Fitting a nanobody to the strands of archaeal Gar1

A protein surface that mixes hydrophobic side chains with serines, acids and exposed backbone poses a problem: a binder must cover the greasy parts while replacing the hydrogen bonds that the polar parts make with water. Here that surface belongs to the H/ACA RNA-protein complex protein Gar1 from Candidatus Bathyarchaeota archaeon. All structures and binding outcomes below are computed, not measured.

Target sequence: MVTRKGGSIKKGSQVGTVSHISRSSGNLILESSRNAKIGETVFDYKGKRVGVVFDVFGPVNKPYASVRTRIKKPEHLIGAELYSGRGKSRT

Starting nanobody: QVQLQESGGGLVQAGGSLRLSCTYSGQTNSIFILGWFRQAPGKERETVATIMENDRFIQYADAVKGRFTISRDNAKDTVYLEMNSLKPEDTAVYYCASRRESRGRNYFDNWGQGTQVTVSS

In silico complex, binder last:
Amino acid sequence: MVTRKGGSIKKGSQVGTVSHISRSSGNLILESSRNAKIGETVFDYKGKRVGVVFDVFGPVNKPYASVRTRIKKPEHLIGAELYSGRGKSRT
Amino acid sequence: QVQLQESGGGLVQAGGSLRLSCTYSGQTNSIFILGWFRQAPGKERETVATIMENDRFIQYADAVKGRFTISRDNAKDTVYLEMNSLKPEDTAVYYCASRRESRGRNYFDNWGQGTQVTVSS
């Protein structure tokens, strides 16, 4: 999530939106993940660490990613946008 | 170790239809993405269609959109490719393949032996 310009927390790049939880691994599966880079830490809109990009796959123009997370009830993240950087914390 | 076996290839006239089947077995809970690929003589292997484990994320090569349909029947451990409005350019060996989550190795790691599809003009 982007905060307002001018001294607010600057957004990291949007990595993708959580679509579902992988049955094979338990990882978060992201769609619209054009900026996902393997090994990158990802955060929610409040700057809380969600996990690390584990895999990137799909066609070049519509990539997907998976994110390894240790969050205990990851189902509540379905629908959430994830970001590549925490930004400056103001919250 | 996933084993994949294709069937349903053959000779068909242009404009015709064919349905390919691919049965998978072994460590099938490791399958994350299934795909159909094809290779014509003298050409590189190319992606035809892919389907993710939950059937939500289906992708097609531009050349086959609107003509081909990938589908999956988990009760039968089978993935299908319905091919309609076939063209001579669709002539190739068609392969079924599977991929696990693999830390960005954009590489299918289990492959069938292939089935020939020949479309006559």
């Amino acid at each position: 999530m982007v905060t307002r310009k001018g001294g607010s927390i600057k957004k990291g790049s949007q990595v993708g939106t959580v679509s579902h939880i992988s049955r094979s691994s338990g990882n978060l599966i992201l769609e619209s993940s054009r900026n996902a880079k393997i090994g990158e830490t990802v955060f929610d809109y409040k700057g809380k660490r969600v996990g690390v990009v584990f895999d990137v796959f799909g066609p070049v123009n519509k990539p997907y990613a998976s994110v390894r997370t240790r969050i205990k009830k990851p189902e509540h993240l379905i629908g959430a946008e994830l970001y590549s950087g925490r930004g400056k914390s103001r919250t | 170790q996933v084993q994949l076996q294709e069937s349903g290839g053959g000779l068909v006239q242009a404009g015709g239809s064919l349905r390919l089947s691919c049965t998978y077995s072994g460590q099938t809970n490791s399958i994350f993405i299934l795909g159909w690929f094809r290779q014509a003589p003298g050409k590189e292997r190319e992606t035809v269609a892919t389907i993710m484990e939950n059937d939500r994320f289906i992708q097609y090569a531009d050349a086959v959109k609107g003509r081909f349909t990938i589908s999956r029947d988990n009760a039968k451990d089978t993935v299908y490719l319905e091919m309609n409005s076939l063209k001579p350019e669709d002539t190739a060996v068609y392969y079924c393949a599977s991929r696990r989550e693999s830390r960005g190795r954009n590489y299918f790691d289990n492959w069938g032996q292939g089935t020939q599809v020949t479309v006559s003009s």

Numbering runs sequentially along each chain and follows no antibody scheme. The binder's CDR1 and CDR2 loops cover target Ile29 and Phe57, CDR2 also meets target His20 and Tyr64, and CDR3 lies beside target Phe54 and Asp55. Each variant is built from and compared with the reference, the best design so far, initially this nanobody.

The first variant combines I33L and R103L and is expected to leave affinity about the same. Leu33 only grazes target Phe57, where isoleucine sat snugly, while Leu103 keeps the contact with target Phe54 and adds Ile38. A small loss and gain may cancel, and neither mutation is kept.

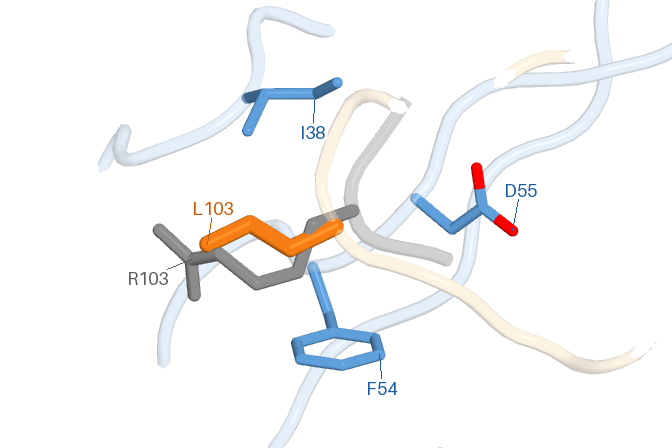
R103L beside target Ile38, Phe54 and Asp55, with the old side chain gray, the new one orange and the target blue. These views use one predicted model apiece and draw its polar contacts as dashes; the discussion ignores those that don't recur across predictions.

F57Y makes no appreciable difference to predicted affinity. The tyrosine hydrogen-bonds to target Ser19 but gives up contact with Ile29, and binder Asn54 loses its bond to target His20. The trade appears even, so the reference stands.

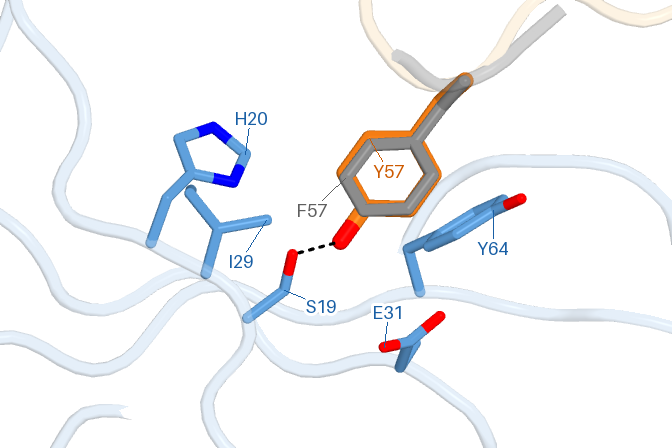
F57Y among target Ser19, His20, Ile29 and Tyr64.

With E53I, expected affinity holds steady. Glutamate bonded to target Ser22 and the backbone of Arg23 and Ser24, whereas isoleucine finds no lasting partner. Other bonds go too, but binder Asn54 and Asp55 pick up target Ser24 and Arg23, which may compensate. The mutation is set aside.

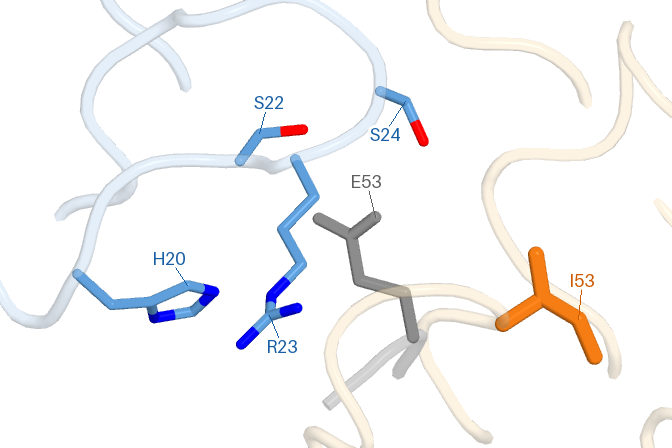
E53I near target Ser22, Arg23 and Ser24.

Pairing E53I with E101H is expected to reduce affinity. No reliable binding pose emerges, so the new contacts are unknown. Since E53I alone is tolerated, suspicion falls on losing binder Glu101, whose carboxylate suits the hydrogen-bond donors of target Ser22, Ser25, Asn27 and Ser66.

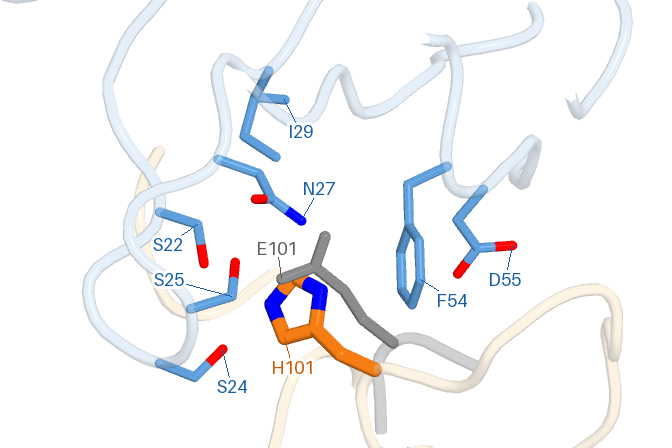
E101H laid onto the earlier pose, near target Ser22, Ser25 and Asn27.

S102G with N106G is expected to enhance affinity greatly and becomes the reference. Position 102 keeps its backbone hydrogen bond to target Asp55, and position 106 has no steady contact before or after. Binder Arg105 gains a bond to the backbone of target Gly58, and binder Glu101 settles against target Asp55, though CDR3 contacts with target Ser22 and Phe54 thin out. Glycine allows unusual backbone angles, so either mutation or both may help the loop fit.

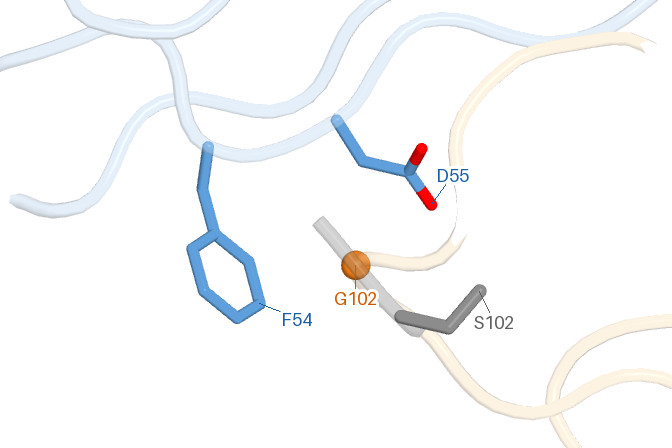
S102G beside target Phe54 and Asp55.

Adding F57Y and R103L together is expected to enhance affinity, and both are carried forward. Binder Tyr57 hydrogen-bonds to target Ser19 and Glu31 while its ring stays against His20 and Tyr64. Position 103 merely brushes target Asp55 in either form. The hydroxyl is a tempting explanation, but F57Y was neutral in the starting design and is not isolated here.

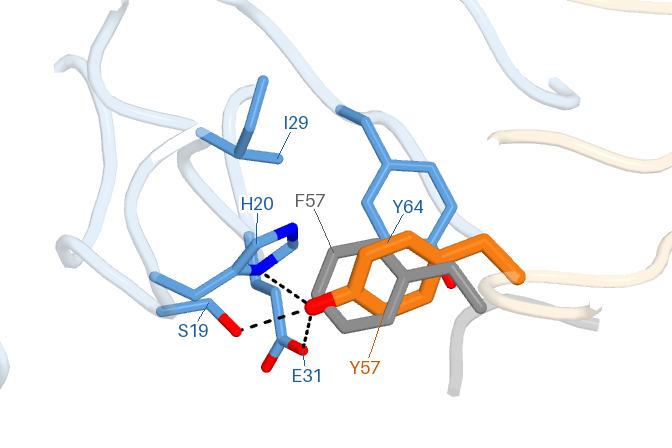
F57Y with target Ser19, His20, Glu31 and Tyr64.

The combination of N54D and R105L is expected to reduce affinity. Binder position 54 stays out of steady contact. Leu105 preserves the backbone pairing with target Val56 and rests against Val56, Phe57 and Val60, but loses arginine's bond to the Gly58 backbone. Hydrophobic contact may be a poor replacement for that bond.

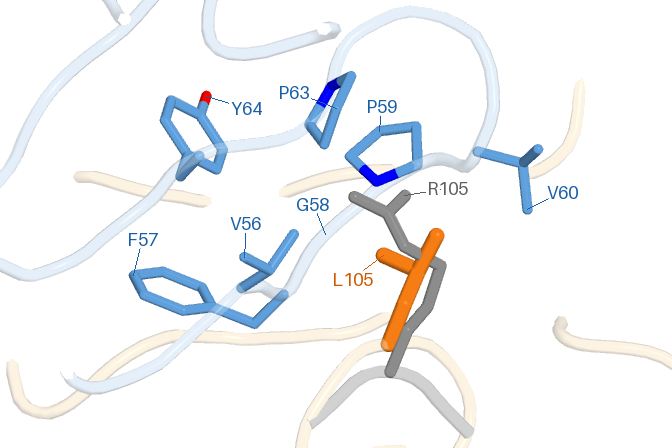
R105L near target Val56, Phe57, Gly58 and Val60.

N54D alone leaves predicted affinity essentially unchanged and is not adopted. Where asparagine had no steady partner, aspartate forms a salt bridge with target Arg23, perhaps only repaying the cost of shedding water. This points to R105L as the likelier liability in the previous pair.

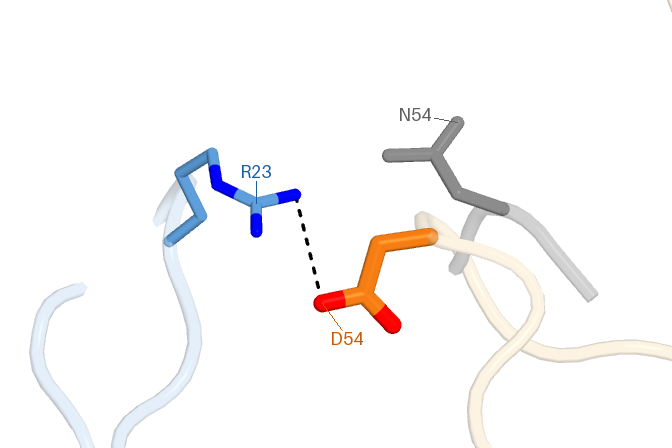
N54D beside target Arg23.

G104A with R105S is expected to reduce affinity, though with some doubt. Ala104 loses glycine's backbone bond to target Asp55, and Ser105 hardly reaches target Val56, giving up arginine's bonds to Val56 and Gly58. Even backbone contacts can depend on the side chain.

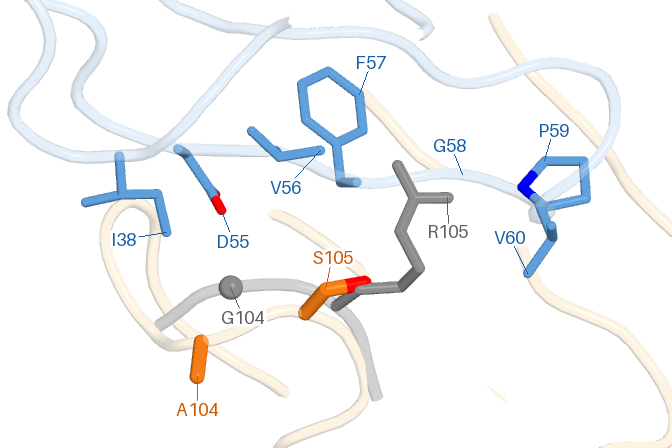
G104A and R105S along target Asp55, Val56 and Gly58.

A large reduction in affinity is expected from G102A. The backbone bond from position 102 to target Asp55 disappears, as do the bonds from binder Gly104 to that aspartate and from binder Arg105 to target Gly58. One added methyl group seems to unsettle the loop, despite regained contacts with target Ser22 and Phe54.

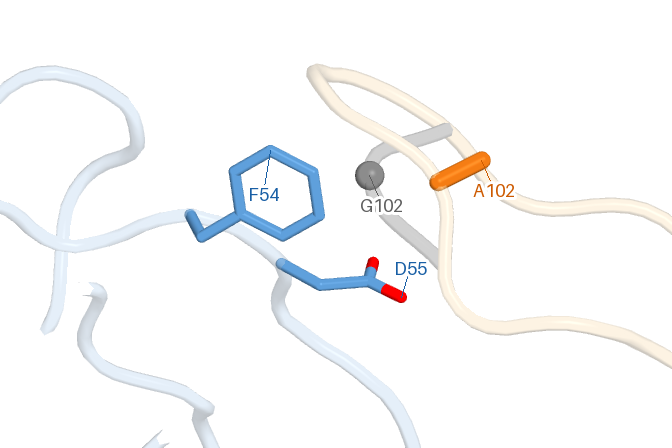
G102A next to target Phe54 and Asp55.

Together, E101S and G102W are expected to reduce affinity sharply. The variant cannot be placed on the target with confidence. Serine is probably too short to span target Ser25, Asn27 and Ser66 as glutamate does, and tryptophan may crowd the loop beside target Asp55.

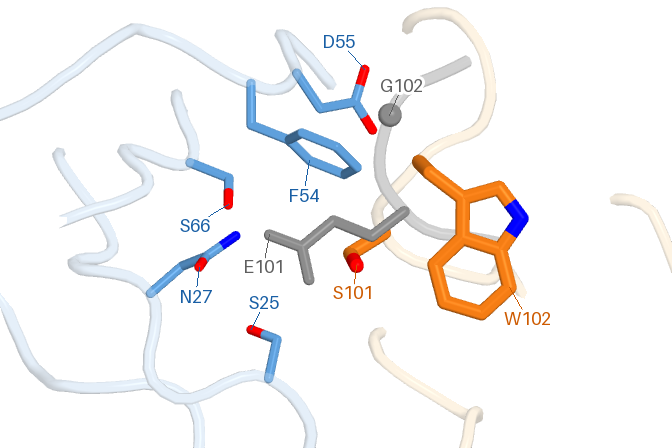
E101S and G102W near target Ser25, Asn27, Asp55 and Ser66.

F108W is expected to enhance affinity and joins the reference. Neither ring makes steady contact with the target, and the one gain is elsewhere, with binder Glu53 leaning on target His20. The larger ring might brace the nanobody's own loops, but the contacts do not establish a cause.

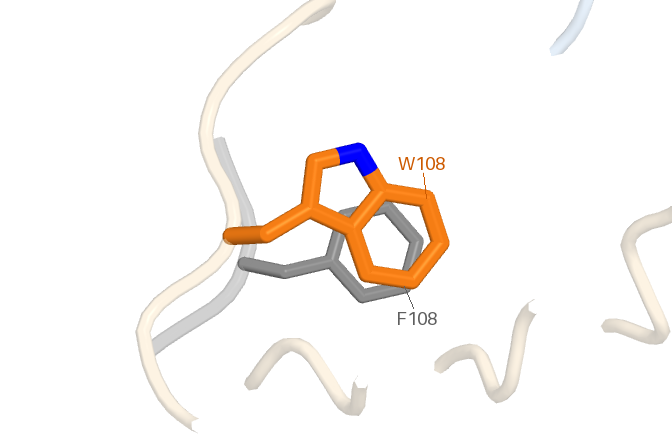
F108W, with no target residue close enough to draw.

For R100H with G104V, the expectation is much reduced affinity. Position 100 only skims target Asp55 either way. Val104 loses glycine's bond to that aspartate, and binder Arg105 loses its bonds to the backbone of target Val56 and Phe57. Branched valine plausibly distorts the loop, although the two mutations are not separated.

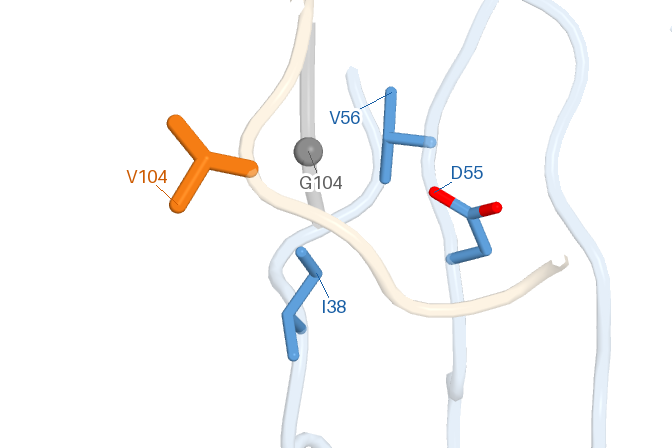
G104V near target Ile38, Asp55 and Val56.

R99Y with R105K is expected to reduce affinity severely. There is no dependable pose to inspect. In the reference, binder Arg99 forms a salt bridge with target Asp55, and both arginines bond to target backbone. Tyrosine removes a charge, while lysine keeps one but lacks arginine's broad array of donors, and either could matter.

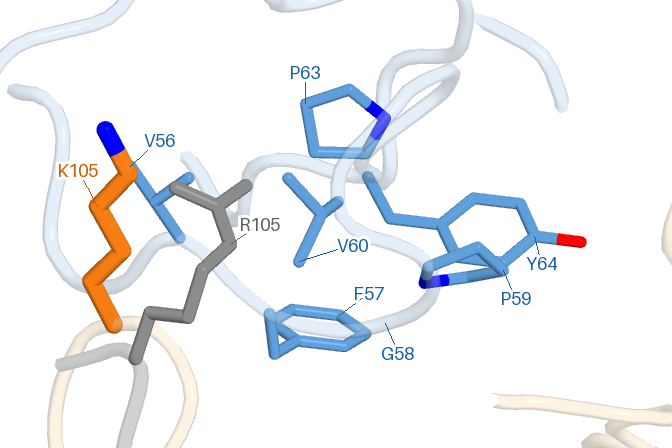
R105K beside target Val56, Phe57 and Gly58.

Affinity is expected to be greatly reduced by R100A with G102N. Ala100 loses a marginal contact with target Asp55, while Asn102 retains the backbone bond to it. Further off, binder Met52 withdraws from target Gly58, and binder Glu53 loses packing against target His20 and Ile29. Keeping the bond at position 102 is evidently not enough, though the contacts leave the cause unclear.

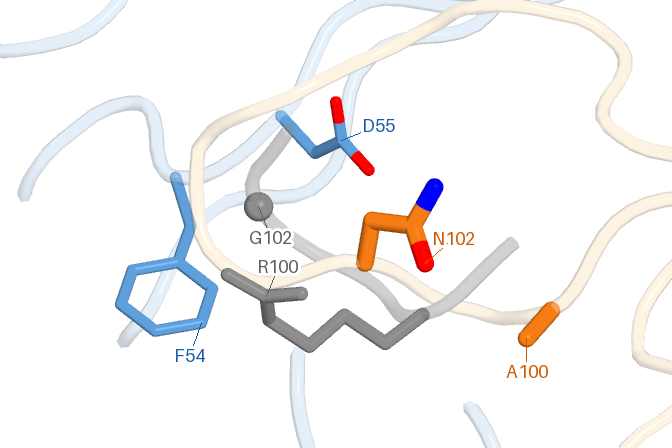
R100A and G102N by target Phe54 and Asp55.

The variant carrying Q59R and E101P is expected to reduce affinity steeply. It yields no trustworthy pose. Proline cannot reproduce glutamate's bonds to target Ser25, Asn27 and Ser66, and it constrains the backbone. Replacing the glutamine that rests on target Pro59 may also contribute.

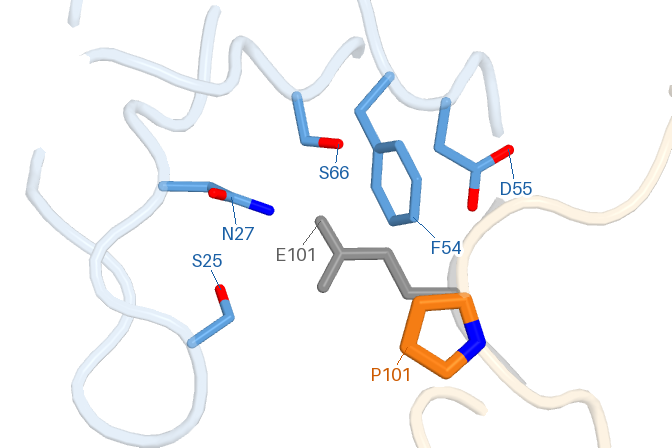
E101P laid onto the earlier pose, near target Ser25, Asn27 and Ser66.

F32Y with Q59I brings a large predicted reduction in affinity. Tyr32 still lies against target Phe57, and Ile59 keeps target Pro59 and adds Tyr64. However, binder Met52 loses target Gly58, and binder Glu53 loses target His20. Mutations that look harmless locally may therefore disturb the seating of CDR2.

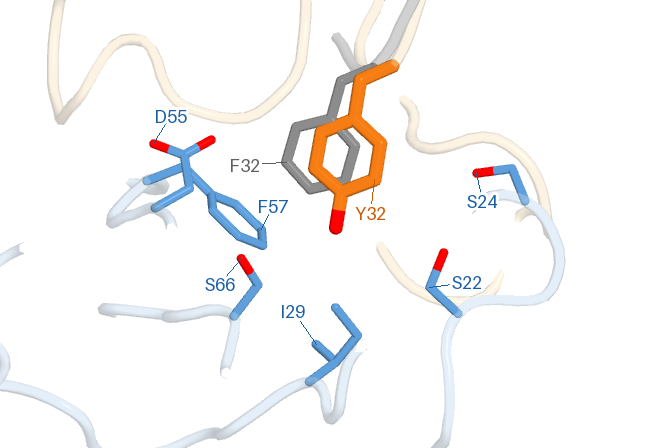
F32Y among target Ser22, Ile29 and Phe57.

Combining N54D and G104R is expected to reduce affinity strongly. Asp54 turns a glancing contact with target Arg23 into a salt bridge, but Arg104 loses glycine's bond to target Asp55, and CDR2 again sheds contacts with target His20 and Gly58. Because N54D was neutral earlier, G104R is the likelier cause.

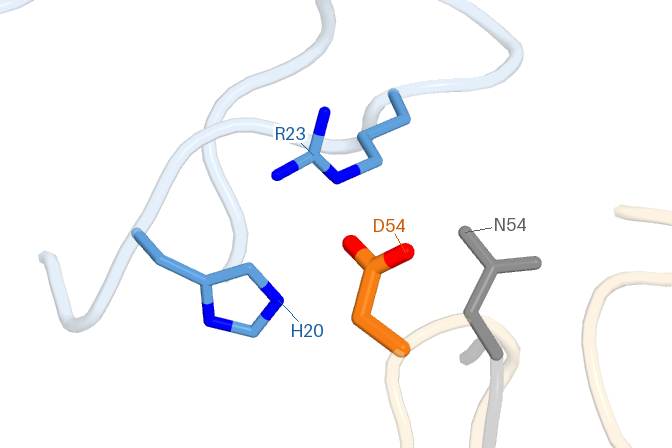
N54D near target His20 and Arg23.

With E53P and Y57S, affinity is expected to be far lower. Pro53 abandons glutamate's bonds to target His20 and Ser22. Ser57 loses tyrosine's bonds to target Ser19 and Glu31, along with its ring contacts, and the pose shifts. Serine's hydroxyl apparently lacks the reach that the ring provides.

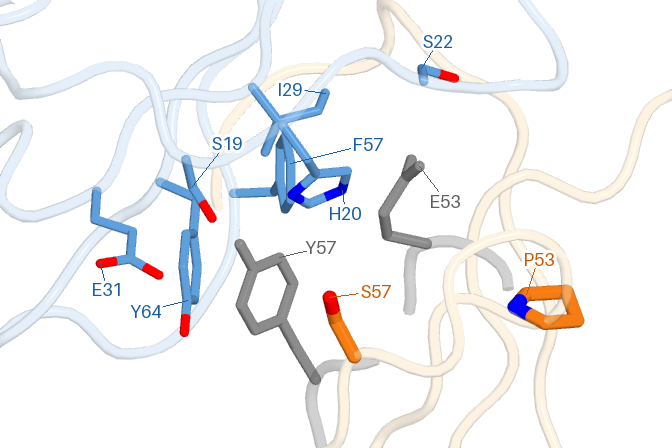
E53P and Y57S facing target Ser19, His20, Ser22 and Glu31.

The best design carries F57Y, S102G, R103L, N106G and F108W, which together are expected to enhance affinity greatly over the start. Its interface is modelled with confidence.

Final sequence: QVQLQESGGGLVQAGGSLRLSCTYSGQTNSIFILGWFRQAPGKERETVATIMENDRYIQYADAVKGRFTISRDNAKDTVYLEMNSLKPEDTAVYYCASRREGLGRGYWDNWGQGTQVTVSS

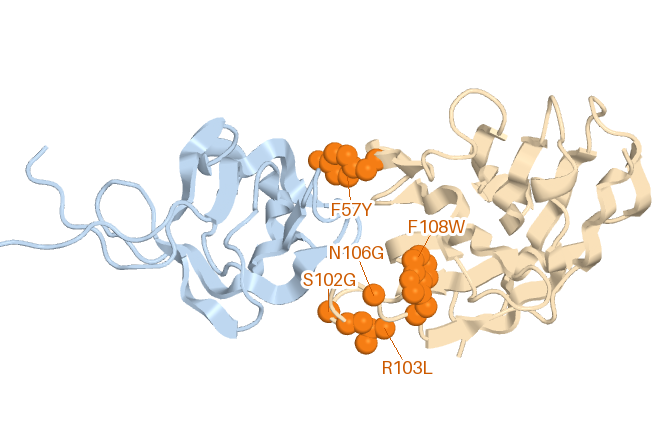
The final complex, with the target pale blue, the binder pale orange and the side chains that differ from the start as orange spheres.

The predictions favor a CDR3 that follows target Asp55 through Gly58 with hydrogen bonds. On the binder, that means arginine at 99 for the salt bridge, arginine at 105 for the target backbone, and glutamate at 101 for target Ser25, Asn27 and Ser66. Glycine is favored at 102 and 104, though only 102 is tested alone. Tryptophan at 108 appears to help indirectly, while the separate value of binder Leu103 and Gly106 is unknown.

Across the other loops, the favored binder covers target Phe57 with hydrophobic Phe32, Ile33 and Met52, and rests Gln59 on target Pro59. It has an aromatic ring at 57, where tyrosine can also reach target Ser19 and Glu31. Binder Glu53 bonds to target His20 and Ser22, although it is replaceable in the starting design. The predictions argue against adding bulk at binder positions 102 and 104, trading away the polar side chains at 99, 101 and 105, or counting on a new salt bridge to target Arg23 to enhance affinity.